Q: The target is chloroplastic translation initiation factor IF-1.

Target sequence: MQEVVFLPLFITHNLSNGKFRVKLENGVQVIAHLSGKIRQNRIKIVVGDKVTVELSPYDLTKGRIVYRHREI

Starting minibinder sequence: MSGSERRRRARLIAEMLEVLRTLYELKRRARRAVGDDEEKQRRISRGFARLLAYNFRLFNKENGGDLRFVLPAVARQAARYEAREAAEQ

Predicted starting complex, target first:
Amino acid sequence: MQEVVFLPLFITHNLSNGKFRVKLENGVQVIAHLSGKIRQNRIKIVVGDKVTVELSPYDLTKGRIVYRHREI
Amino acid sequence: MSGSERRRRARLIAEMLEVLRTLYELKRRARRAVGDDEEKQRRISRGFARLLAYNFRLFNKENGGDLRFVLPAVARQAARYEAREAAEQ
Repeated sequence: MQEVVFLPLFITHNLSNGKFRVKLENGVQVIAHLSGKIRQNRIKIVVGDKVTVELSPYDLTKGRIVYRHREI
Repeated sequence: MSGSERRRRARLIAEMLEVLRTLYELKRRARRAVGDDEEKQRRISRGFARLLAYNFRLFNKENGGDLRFVLPAVARQAARYEAREAAEQ
């Protein structure tokens, strides 16, 4: 099974078609897409949301949003 | 160059170096996750290069589009990270 890196990230841009730009607190940015579970549960993702993103070691430029944190 | 511009440049260099540090940390975690598989290690290196280029492009755009002055410091620090990685093999 492939090991995946989870990061606490914030949404900075909605890029359309389920893609978002997300940013670590210290400035690193990646593009992430909504996971199937996020879509199935109709979870709305907006700029400023804190999310957990799954990164594949094989392509650090593509993340998958797997969880939206409900914080302030 | 004015003092305020010198301070701005110093701040932007520091910010980009912090981005660079974090990117190399992500690369290190990815390399540890896949172990000694040579093909997977090459994939990580290619993805890292793309992610670094993407982050520089965004950093440059967000800060006025004239940030080539950070590149010497970034290149020097990247060379230090690369040397450390080579020594770890």

A: All structures here, and all judgments of stronger, weaker or unchanged binding, are computed rather than measured.

Q: The first step replaces binder I44, in helix 2, which grazes target P57. Is I44V predicted to be deleterious to binding?

A: No, it is predicted to be advantageous, and it becomes the baseline. Valine grazes the same loop proline, so the contacts don't explain the gain.

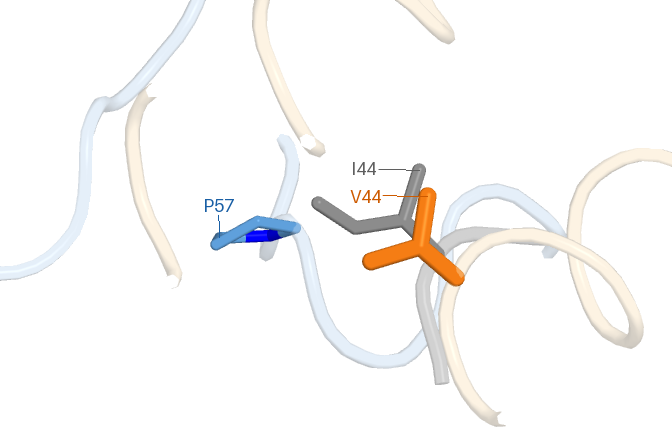
I44V beside target P57, with the old side chain gray, the new one orange and target residues blue. The close-ups each come from a single predicted structure, whose polar contacts are dashed; the description keeps to bonds found in a majority of the models.

Q: In binder helix 1, V19 rests against target G27 and V28, while T22 touches target V28 and hydrogen-bonds to N26. What are V19T and T22Q together likely to do to binding?

A: Likely nothing, so the baseline stays. Glutamine keeps a bond to target N26 and reaches L24 and the V28 backbone, while threonine loses target G27. Gains and losses may cancel.

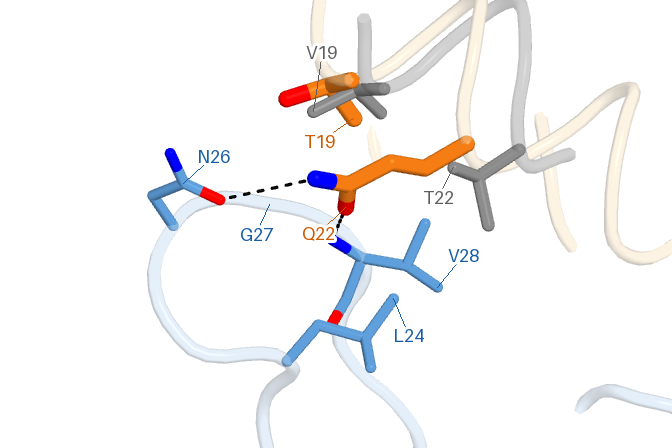
V19T and T22Q with target L24, N26, G27 and V28.

Q: Would V19T be expected to disrupt binding if paired with N63F, at a helix 2 position lacking steady target contact?

A: Yes, predicted binding suffers. Threonine again loses target G27, phenylalanine finds no partner, and binder E62 loses its hydrogen bond to target Q29. That bond may matter, but neither replacement can be blamed alone.

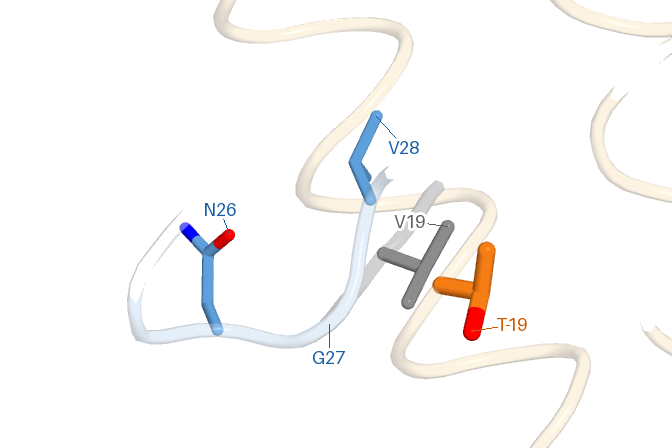
V19T with target N26, G27 and V28.

Q: In helix 2, binder R43 lies against target Y58, and binder E62 bonds to target Q29. Would R43L with E62K be expected to raise or lower binding?

A: Lower it, most likely, and sharply. Leucine still meets target Y58, but lysine makes no lasting contact. Unlike glutamate, its side chain cannot accept a hydrogen bond, making the charge reversal the likelier, though unproven, cause.

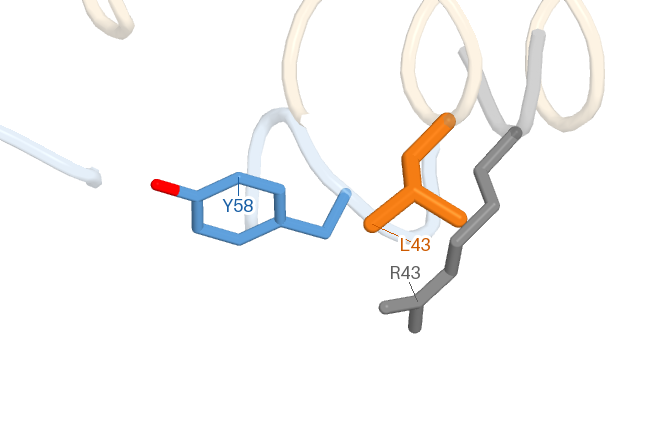
R43L beside target Y58.

Q: Also in helix 2, L51 nestles against target V30 and L60, and binder L58 against target R21 and Q29. Is L51K with L58S an upgrade over the baseline?

A: No, it's a large predicted downgrade, with no reliable placement of the binder from which to read contacts. Putting a charge into one hydrophobic contact while shrinking another plausibly undermines the helix's grip.

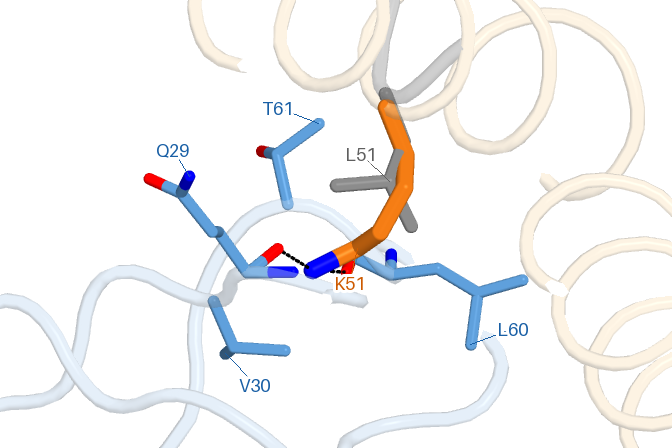
L51K with target Q29, V30, L60 and T61.

Q: Binder T22 touches target N26 and V28, and binder V44 skims target P57. Is T22W with V44K deleterious?

A: Yes, it is predicted to be. Tryptophan leans on target N26 without the hydrogen bond or the V28 contact, and lysine only brushes target P57 and Y58. A bulky ring may suit that polar turn poorly, though the lysine could contribute.

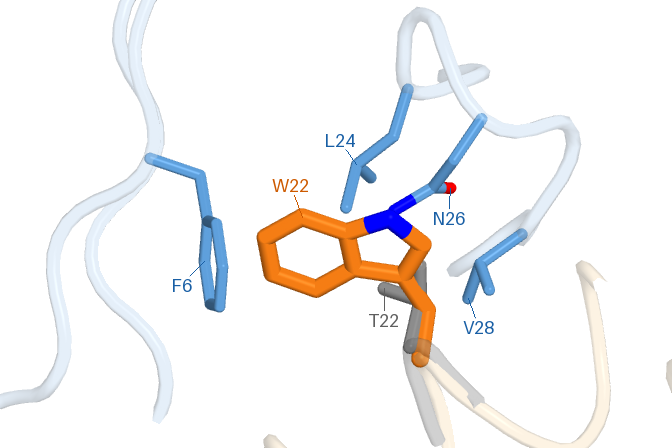
T22W with target F6, L24, N26 and V28.

Q: What's T22Q alone likely to do, in that same spot beside target N26 and V28?

A: Likely nothing. Glutamine bonds to the backbones of both, but binder V19 slips off target V28, perhaps offsetting the benefit.

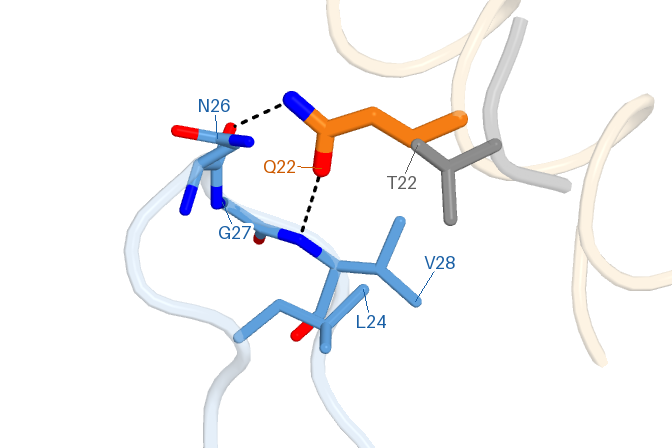
T22Q with target L24, N26, G27 and V28.

Q: The binder's own R21, in helix 1, only just reaches target N26. Would R21A be expected to disrupt binding?

A: No, modelled binding looks undisturbed, and the baseline still carries only I44V. Alanine has no steady contact, suggesting that the arginine contributes little.

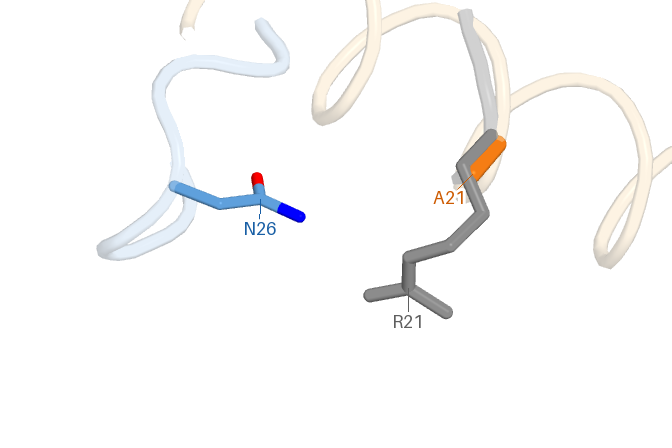
Binder R21A near target N26.

Q: In helix 2, G47 grazes target T61, while binder Y54 hydrogen-bonds to target R21 and rests on I31. Relative to the baseline, would G47S with Y54F be expected to raise or lower binding?

A: Raise it, most likely, and both are carried forward. Serine hydrogen-bonds to the backbone of target P57, D59 and L60 and sits against Y58 and L60. Phenylalanine gives up the bond to target R21 but covers Q29 and I31. A small hydroxyl securing the loop is a plausible explanation, although the pair's effects aren't separated.

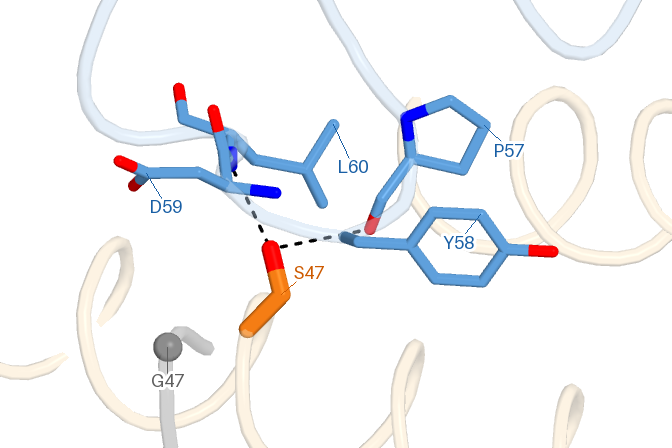
G47S with target P57, Y58, D59 and L60.

Q: Binder V34, in helix 1, contacts target P57 and Y58, and the new F54 contacts target Q29 and I31. Is V34M with F54D an upgrade?

A: No, it's predicted to be a sideways move, and isn't kept. Methionine preserves both contacts, while aspartate holds on to nothing. The ring at binder position 54 may therefore be dispensable, unless methionine compensates for it.

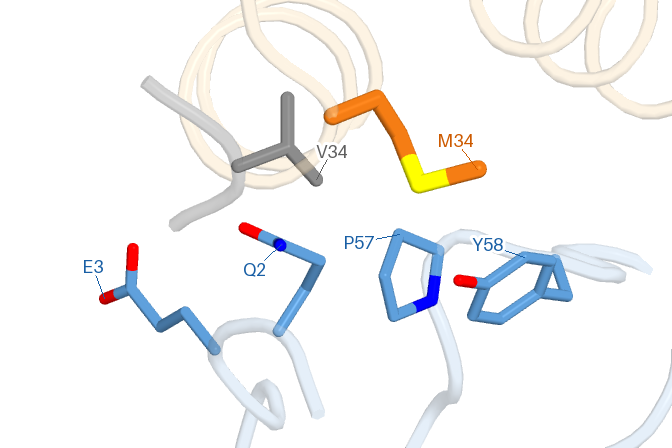
V34M with target Q2, E3, P57 and Y58.

Q: Binder A30, in helix 1, tucks against target P57 and L60, and binder L58 against target R21 and Q29. Is A30R with L58F deleterious?

A: Yes, severely so in the prediction. Arginine adds target V5, phenylalanine loses target Q29, and binder L26 comes away from target L7 and L55. The long arginine may wedge helix 1 off this hydrophobic patch.

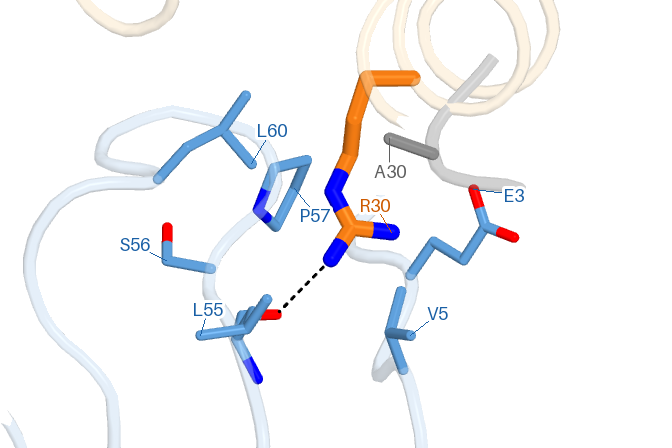
A30R with target E3, V5, L55, P57 and L60.

Q: What's A30R by itself likely to do, replacing that alanine against target P57 and L60?

A: It is expected to diminish binding greatly. Despite a new salt bridge from arginine to target E3, binder L26 again loses target L7 and L55. So A30R suffices for a large drop, probably through crowding, and the effect of L58F remains unknown.

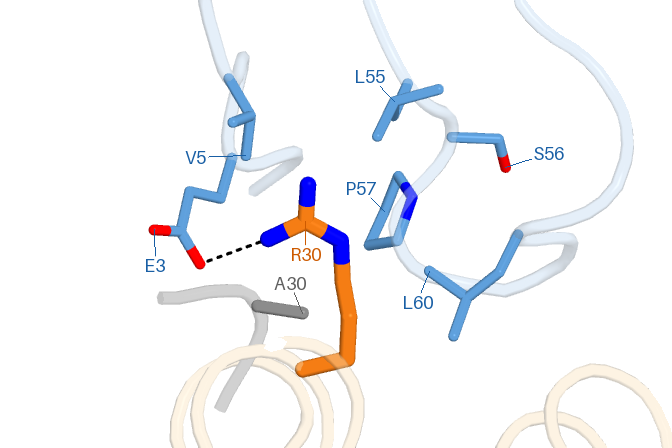
A30R alone, with target E3, V5, L55, P57 and L60.

Q: Binder F48, in helix 2, lightly touches target L60. Would F48Y be expected to disrupt binding?

A: No, predicted binding looks undisturbed, and the baseline stands. Tyrosine makes the same glancing contact, so its hydroxyl apparently adds little.

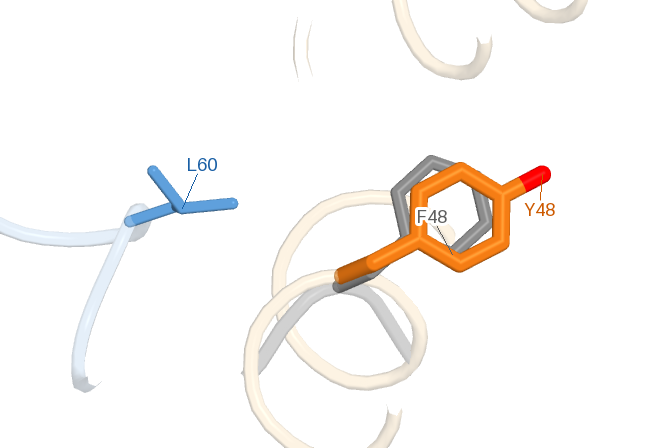
F48Y near target L60.

Q: Binder E18, in helix 1, brushes target N26. Would E18L be expected to raise or lower binding?

A: Neither; it would likely leave binding unchanged. Leucine makes no steady contact and the other contacts persist, suggesting a peripheral position.

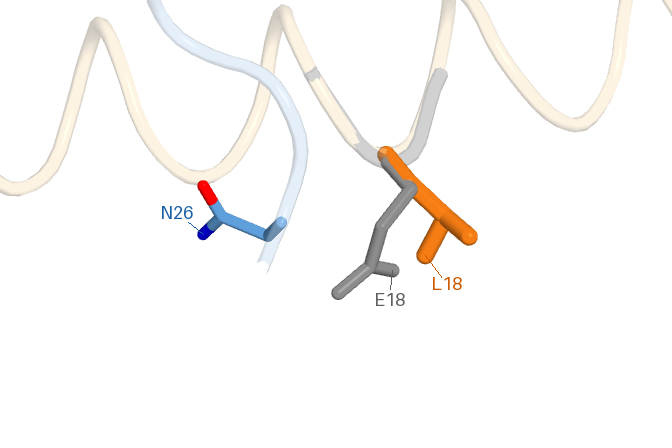
E18L near target N26.

Q: Binder A33, in helix 1, skims target E3, V4 and P57, while binder V44 now rests on target P57 and Y58. Is A33R with V44W an upgrade?

A: No, it's a steep computed downgrade. Arginine engages target E3, V5 and the V4 backbone, but tryptophan keeps only target P57. Binder A30 loses target L60, binder S47 loses target Y58, and binder K40 loses a salt bridge to target E3. Added bulk at either position may unseat these neighbors.

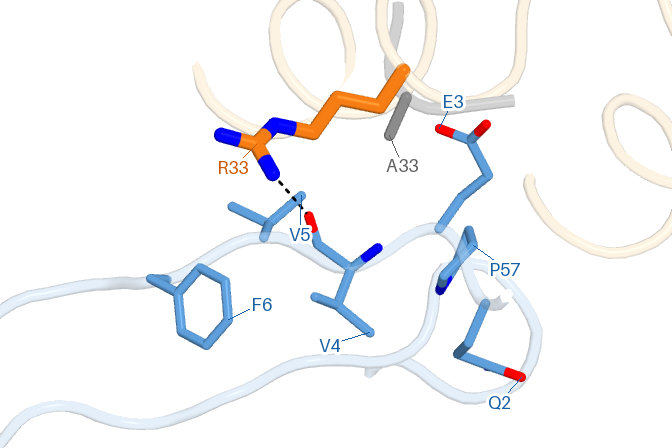
A33R with target E3, V4, V5 and P57.

Q: In the present baseline, V19 touches target G27, and binder T22 bonds to target N26 and touches V28. Is V19T with T22Q deleterious here?

A: No, it is predicted to be advantageous, and both join the baseline. Threonine contacts target G27 and V28, while glutamine trades target N26 for L24 and a bond to the V28 backbone. The pair is neutral without G47S and Y54F, so those may seat the binder in a way that lets it help.

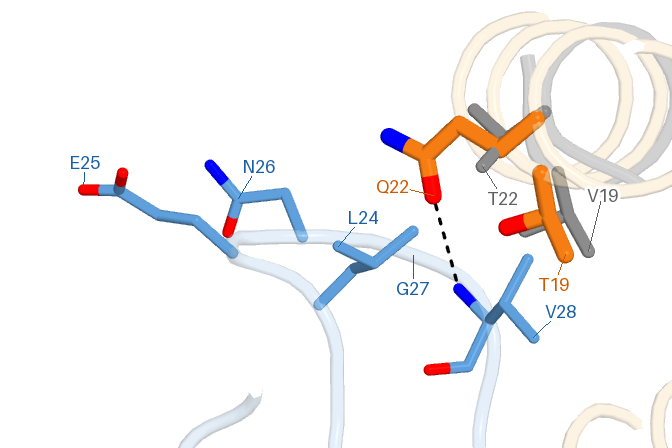
V19T and T22Q with target L24, E25, N26, G27 and V28.

Q: Binder V34 now fits against target E3, P57 and Y58. What's V34F likely to do to binding?

A: Likely diminish it, by a lot. Phenylalanine keeps target P57 and Y58, but binder R29, K40 and V44 lose their respective links to the target's F6 backbone, E3 and P57. Since flexible methionine appears tolerated alongside F54D, the trouble may be the rigid ring more than size alone.

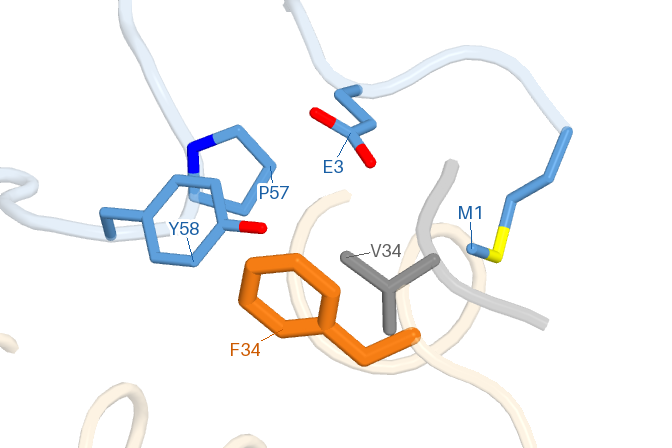
V34F with target M1, E3, P57 and Y58.

Q: Which design ranks best overall?

A: The one carrying V19T, T22Q, I44V, G47S and Y54F. It has a confidently modelled interface and is predicted to bind far better than the start.

Its sequence: MSGSERRRRARLIAEMLETLRQLYELKRRARRAVGDDEEKQRRVSRSFARLLAFNFRLFNKENGGDLRFVLPAVARQAARYEAREAAEQ

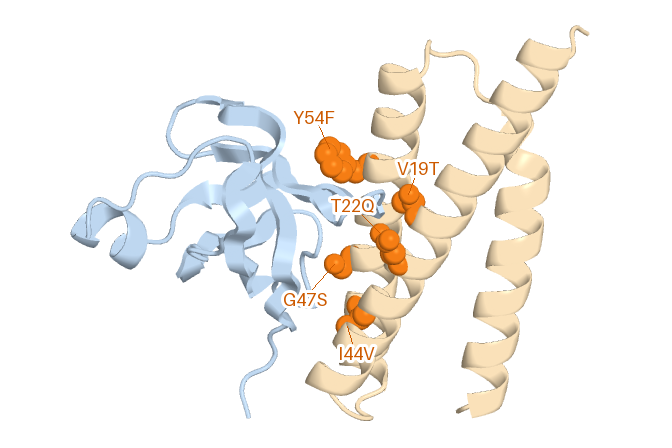
The final complex, with the target pale blue, the binder pale orange and side chains that differ from the start as orange spheres.

Q: What does this target want from a binder?

A: The predictions favor a close hydrophobic fit, with binder L23 on target V28, binder L26 on target V5, L7, L55 and L60, and binder L51 on target L60 and T61. Around target P57 and Y58, they favor compact binder residues: A30, V34 and V44, with S47 bonding to the loop's backbone.

Polar binder side chains also grip the target's strands. Q22, paired with T19, bonds to the backbone of target V28, and binder R29 and N55 to the backbones of target F6 and Q29. Binder L58 and acidic E62 both engage target R21 and Q29. Binder positions 18, 21 and 48 tolerate the replacements tried.

The predictions most clearly disfavor arginine at binder position 30 and phenylalanine at 34. From paired replacements only, they also caution against lysine at 51 or 62, serine at 58, and bulky side chains at 22, 33 or 44.